How does a small protein grip a surface where aromatic rings and prolines lie among acidic side chains and the exposed backbone of loops? Greasy groups favor burial, while polar groups give up their water cheaply only if they find another partner. That was the problem posed by this site on dihydrofolate reductase from Pirellulaceae.

The target sequence was: MRKIIYFVTASLDGFIARPSGAIDWLIQAEGNEDFGFATFLESIDTVVQGRNTYEQVLTFGPYPYAEKKNFVFSRKLLQCQHAEVVRQGVSDFVRWIHSRPGKDVWLVGGGQLAASFLHVGAIDEIKVFVQPILLGEGLPIVAHIGRDTRLKVKYSHTFGQGLVQIDYDVLR

The starting design, a helical minibinder of 80 residues, was: MSLEERRRRMREELREAKREMLEAFIAHGARLMFKMGGHLLAYHDSMLKKAGDDPVMRREVDEFKEEVLEGVREYLREHQ

Predicted structure:
């Protein structure tokens, strides 16, 4: 069955961005290290983003996921150049994904959308890259959902510069 | 569309992509290399799929990636 995977980076204290949305605090990658991203990209055929995440990606250069199926969740947008706009609830979208064949699904973010997916039990895995910094405040990796979700470690790896990857299965 | 026209459009698209990515790197600074590296890798992968099995276009996509990386390295050396 297709997995929905939250592949994301965060501070040690659980934030994906400053309150302003800024990500100026991320480490600088060295050499040809890609943190397993190429292998991950090959494993997915669908990219799912919230509106703010989609807009941030556009600031990094030309849209990079054009050869994947792309969806942006927004109740306000009428259309996106690079994605189909989803106005329906997350449950309906997840049901639709599971009714179709394909590869895995990358939930890019942000924390509000991740919380919505988690709330309906739709996140199968979390792959988090923990940055060696405490931000003290910011946008949380998963926004408030009012309950605990248990995780099981699948894999962990320490890179140079203090970056730590932890892969989790999400337990139901 | 002919193969020659597909190749010409690919070159033009890569030239503009290089400009846009280098401007984004400069605007965001070295602090964002973690995200910018992933963005470049994803775009490179997407363009290889668009190139298909044409060896000329595939070489140009690979050269584009190397040119962006070198441009970033030059910027960082000049601003260290």
């Amino acid at each position: 069955m297709r997995k929905i995977i939250y592949f994301v980076t965060a501070s040690l204290d659980g934030f994906i961005a400053r309150p302003s949305g800024a990500i100026d605090w991320l480490i600088q990658a060295e050499g040809n290290e890609d943190f397993g991203f190429a292998t991950f990209l090959e494993s997915i055929d669908t990219v799912v983003q919230g509106r703010n995440t989609y807009e941030q990606v556009l600031t990094f250069g030309p849209y990079p996921y054009a050869e994947k199926k792309n969806f942006v969740f927004s109740r306000k947008l009428l259309q996106c150049q690079h994605a189909e706009v989803v106005r329906q609830g997350v449950s309906d979208f997840v049901r639709w994904i599971h009714s179709r064949p394909g590869k895995d699904v990358w939930l890019v973010g942000g924390g509000q959308l991740a919380a919505s997916f988690l709330h309906v039990g739709a996140i199968d895995e979390i792959k988090v890259f923990v940055q060696p910094i405490l931000l003290g405040e910011g946008l949380p990796i998963v926004a408030h959902i009012g309950r605990d979700t248990r995780l099981k470690v699948k894999y962990s790896h320490t890179f140079g510069q203090g970056l730590v990857q932890i892969d989790y299965d999400v337990l139901r | 569309m002919s193969l020659e026209e597909r190749r010409r459009r690919m070159r033009e698209e890569l030239r503009e992509a290089k400009r846009e990515m280098l401007e984004a790197f400069i605007a965001h600074g070295a602090r964002l290399m973690f995200k910018m590296g992933g963005h470049l890798l994803a775009y490179h992968d997407s363009m290889l799929k668009k190139a298909g099995d044409d060896p000329v276009m595939r070489r140009e996509v690979d050269e584009f990636k190397e040119e962006v990386l070198e441009g970033v390295r030059e910027y960082l050396r000049e601003h260290q």

Every structure and effect described here came from computational prediction of the interface, and none was measured.

The first mutant carried A to L at position 42 and L to V at position 76, and was expected to reduce affinity sharply. Binder A42, in the second helix, had rested against target P64 and Y65, while L76, in the third, only grazed target Q28. The mutant could not be placed reliably on the target. Leucine may have crowded position 42, but the two changes were not separated.

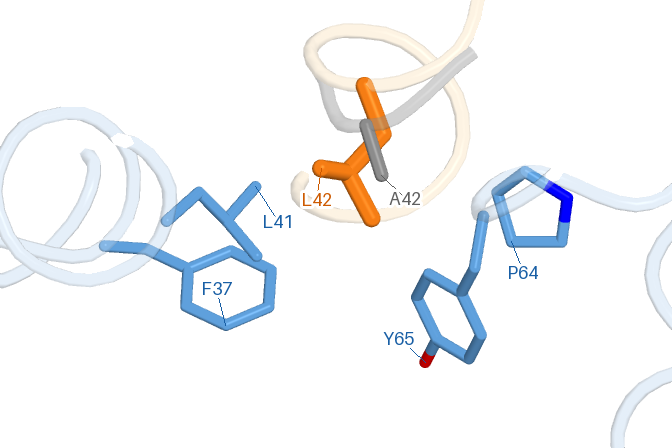
A to L at position 42 is shown near target F37, L41, P64 and Y65, with the old side chain gray, the new one orange and target residues blue. Throughout, dashed lines are the polar contacts of just the one model drawn; the text counts only contacts that most of the models share.

M to Y at position 21 was expected to enhance affinity greatly. From the first helix, methionine had touched only target P62, whereas tyrosine lay along F60, G61 and P62. A flat ring plausibly suited that stretch, where glycine leaves the backbone accessible. Binder H39 also moved its hydrogen bond from the backbone of target P62 to that of V57. This mutant became the incumbent.

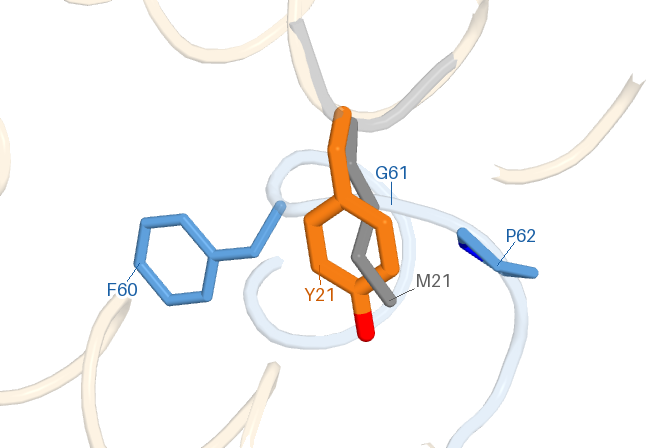
M to Y at position 21 appears beside target F60, G61 and P62.

A large reduction in affinity was expected from Y to Q at position 21 with Y to L at position 43. Glutamine bonded to the backbone of target F60 but kept only P62 as a packing partner, and binder H39 let go of target V57. Leucine, in the second helix, still met target P64 and P62. The loss of either ring could have contributed.

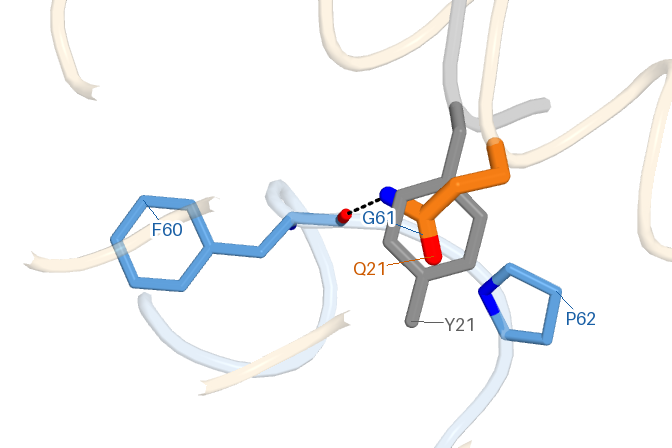
Y to Q at position 21 is drawn with target F60, G61 and P62.

R to N at position 31, in the loop between the binder's first two helices, was expected to reduce affinity steeply. Like arginine, asparagine made a hydrogen bond to the backbone of target D24, so the local contacts did not explain the drop. Nearby, binder F34 lost a backbone-to-backbone bond with target I27, suggesting that the loop had settled differently.

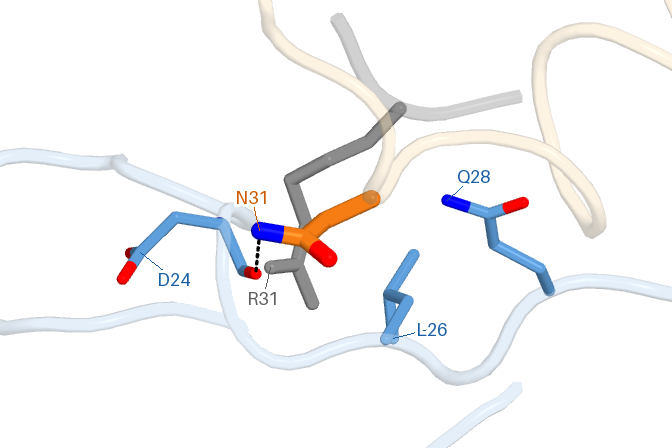
R to N at position 31 is shown near target D24, L26 and Q28, with the old binder laid onto the new pose.

Pairing M to A at position 33 with G to M at position 38 was expected to leave affinity about the same. In the loop, alanine gave up methionine's contact with target I23. In the second helix, the new methionine reached target F7 and F37, where glycine had hardly made contact. A loss and a gain may have cancelled, or neither mattered much. The incumbent stayed.

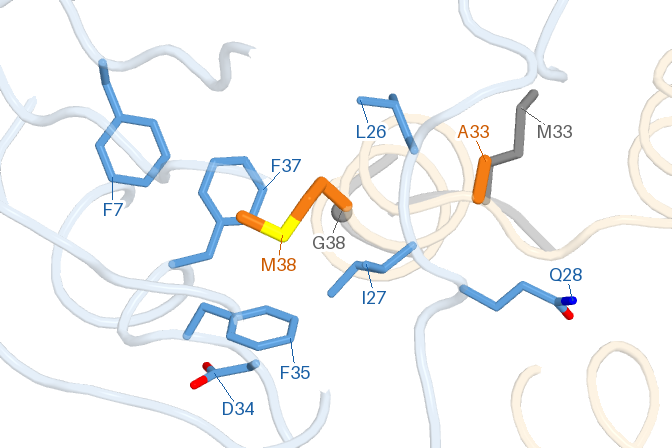
M to A at position 33 and G to M at position 38 appear among target residues including F7, L26, Q28 and F37.

With E to D at position 20 and R to K at position 31, expected affinity fell heavily. The shorter aspartate, in the first helix, all but lost target P62, and lysine did not keep arginine's bond to the backbone of target D24. Both changes preserved charge, so reach or shape probably mattered at one or both positions.

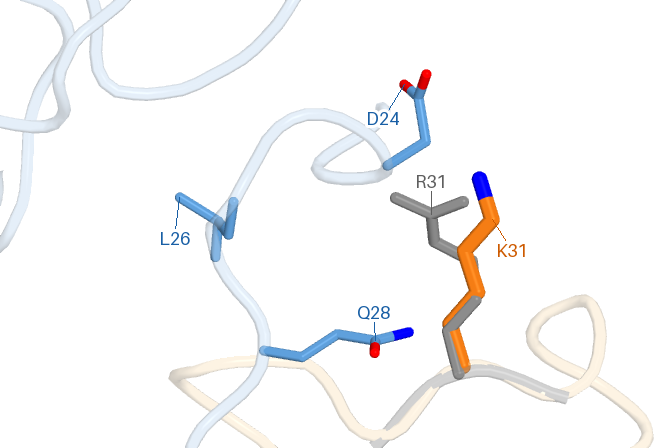
R to K at position 31 is drawn with target D24, L26 and Q28.

Y to V at position 21 was expected to reduce affinity severely. No trustworthy bound arrangement emerged, so there were no new contacts to inspect. Valine is short, branches close to the backbone and is a poor helix former, and it may have been unable to reach the target's F60 to P62 stretch.

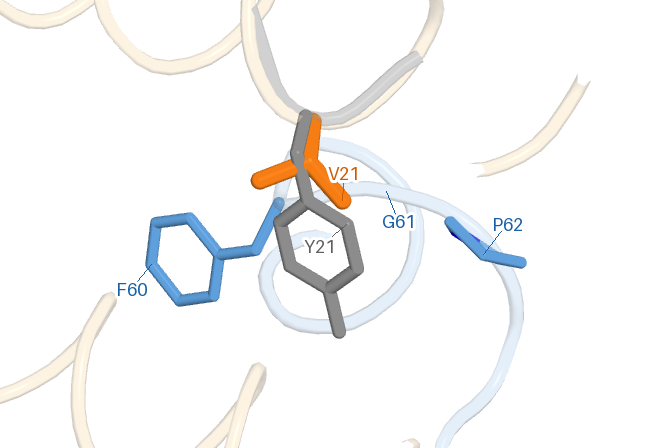
Y to V at position 21 is shown beside target F60, G61 and P62.

For R to E at position 31, the expectation was much lower affinity, and the binder's placement became uncertain. Glutamate cannot donate a hydrogen bond as arginine can, and it would have brought negative charge toward target D24, although that repulsion remained an inference.

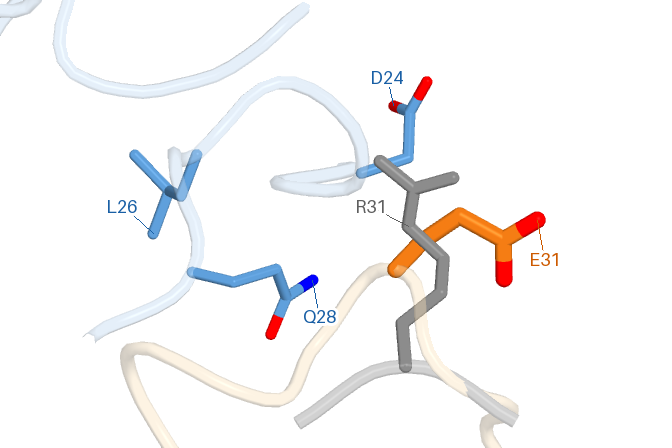
R to E at position 31 appears near target D24, L26 and Q28.

M to N at position 33 was expected to enhance affinity by a wide margin. Methionine had leaned on target I23, and asparagine sat against L26 instead. Binder R31 gained contact with target Q28, and binder K35 with target T9. Asparagine may have helped the loop seat itself; merely removing methionine seemed insufficient, since alanine had brought no gain, albeit alongside another change. The new incumbent carried Y21 and N33.

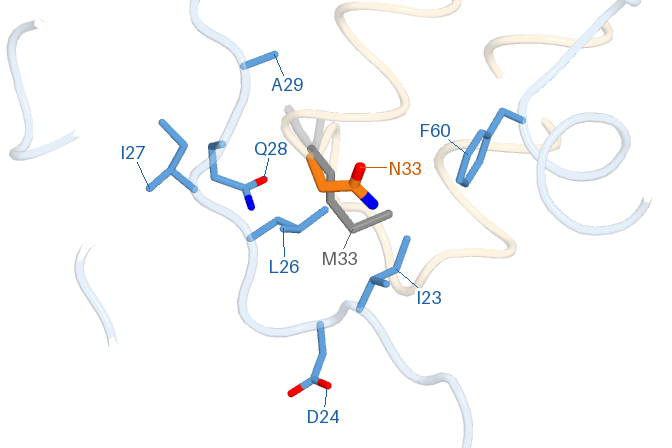
M to N at position 33 is drawn among target residues including I23, L26 and Q28.

The mutant combining H to M at position 28 with H to L at position 39 was expected to reduce affinity strongly. In the first helix, H28 had formed hydrogen bonds to both the side chain and backbone of target T59, and in the second, H39 had bonded to the backbone of target V57. Both replacements still touched target F60 but made none of those bonds. Greasy contact alone apparently fell short, though the blame could not be divided.

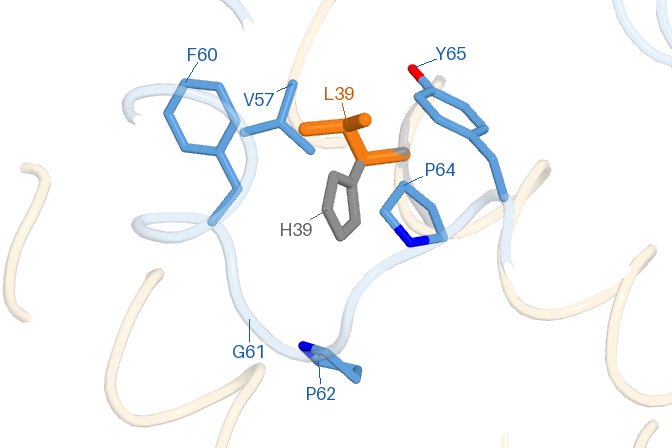
H to L at position 39 is shown with target residues including V57, F60, P64 and Y65.

A to E at position 42 brought a large expected reduction in affinity. Glutamate kept alanine's partners, target P64 and Y65, added target F37 and L41, and formed a hydrogen bond to Y65. The extra contacts did not account for the result. A likely cost was forcing a larger, charged group into a mostly hydrophobic niche.

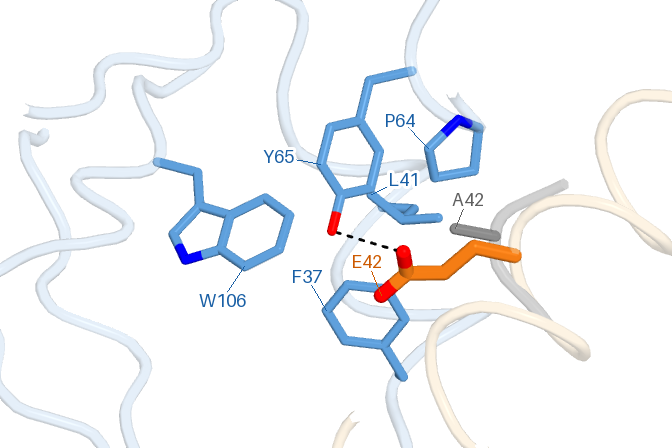
A to E at position 42 appears with target F37, L41, P64, Y65 and W106.

Together, H to F at position 39 and A to K at position 42 were expected to reduce affinity substantially. Phenylalanine lay among target F37, F60, P64 and Y65 but could not bond to V57. Lysine left alanine's place on target P64 and Y65 for target L41. Binder Y21 also slipped off target F60 and G61, hinting that the bulkier pair had shifted the binder.

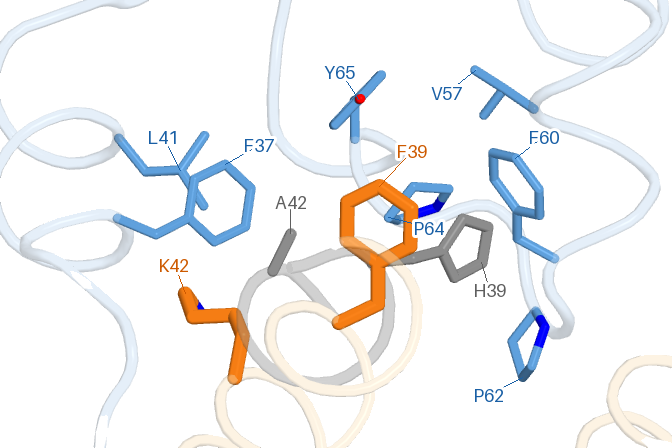
H to F at position 39 and A to K at position 42 are drawn with target residues including L41, V57, F60 and P64.

Affinity was expected to drop far with H to I at position 28 and L to K at position 41. Isoleucine found no lasting partner where histidine had held target T59 and F60. Lysine, in the second helix, only brushed target D34, against which leucine had packed, and the opposite charges formed no salt bridge. Either change could have been responsible.

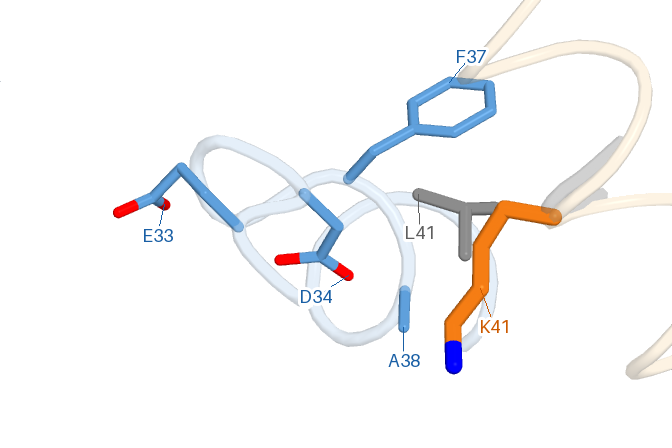
L to K at position 41 is shown near target E33, D34, F37 and A38.

G to L at position 38 with D to Y at position 45, both in the second helix, was expected to enhance affinity. Leucine settled against target F37, which glycine had scarcely reached. Aspartate had sat close to the like charge of target E42, whereas tyrosine formed a hydrogen bond to it and packed against target L41 and E67. Added packing and relief of repulsion were both plausible causes. The two changes joined Y21 and N33 in the incumbent.

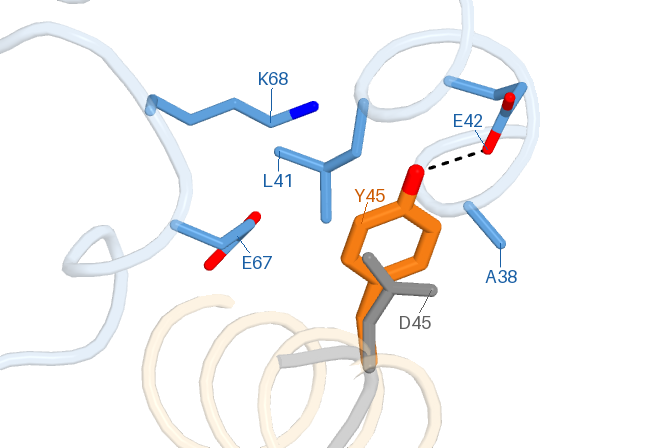
D to Y at position 45 appears with target A38, L41, E42, E67 and K68.

A to Y at position 42 was expected to reduce affinity markedly. Alanine by now touched target F37, P64 and Y65. Tyrosine kept F37 but traded the other two for target A38 and L41, and binder H39 lost its bond to target V57. As with leucine, glutamate and lysine, the simplest reading was a lack of room.

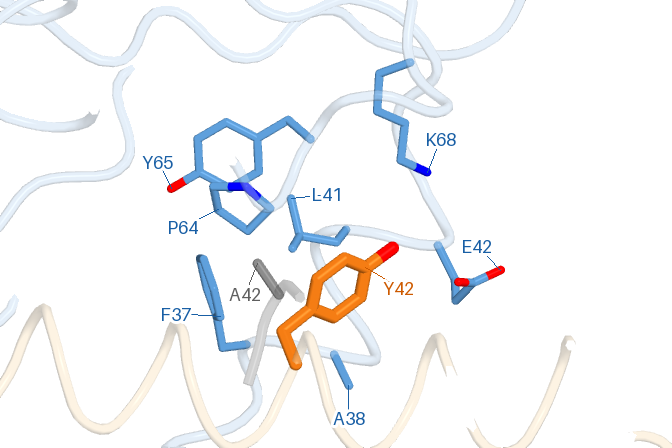
A to Y at position 42 is drawn with target residues including F37, A38, L41, P64 and Y65.

Y to M at position 21, a return to the starting residue, was expected to make little difference to affinity, and the incumbent stayed. Methionine again touched only target P62, and binder H39 moved its bond from target V57 back to P62. The contacts did not explain why undoing a large gain cost so little. Perhaps the intervening changes had made the interface less dependent on the ring.

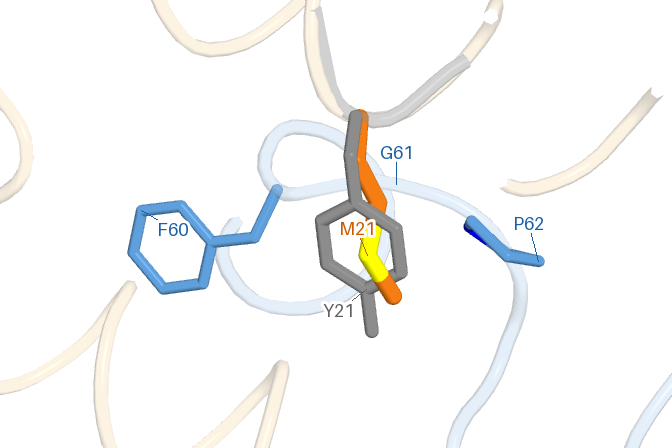
Y to M at position 21 is shown beside target F60, G61 and P62.

The best design overall carried Y21, N33, L38 and Y45. Its interface was modelled with confidence, and its expected affinity was far above that of the starting design.

Its sequence was: MSLEERRRRMREELREAKREYLEAFIAHGARLNFKMGLHLLAYHYSMLKKAGDDPVMRREVDEFKEEVLEGVREYLREHQ

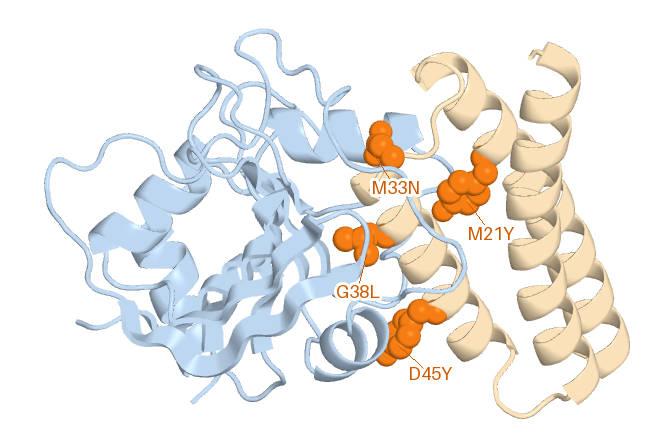
The whole final complex is shown with the target pale blue, the binder pale orange and the side chains that differ from the start as orange spheres.

So what did this target want from a binder? The predictions favored hydrophobic packing edged with well-placed hydrogen bonds. Binder F34 lay among target L26, I27, F35, F129 and L163, although it was never varied. Binder H28 and H39 combined packing on target F60 with bonds to T59 and V57, and every mutant that put a nonpolar residue at either fared badly, always with a second change present. In the binder's loop, the predictions preferred arginine at 31 and asparagine at 33. Along its helices, they favored leucine at 38 and tyrosine at 45 as a pair, facing target F37 and E42, and a large side chain at 21 to cover target P62, with tyrosine ahead at first and methionine comparable later. They argued against a short, branched residue at 21, a shorter or acidic one at 31, and every side chain larger than alanine tried at binder position 42, even one that added contacts.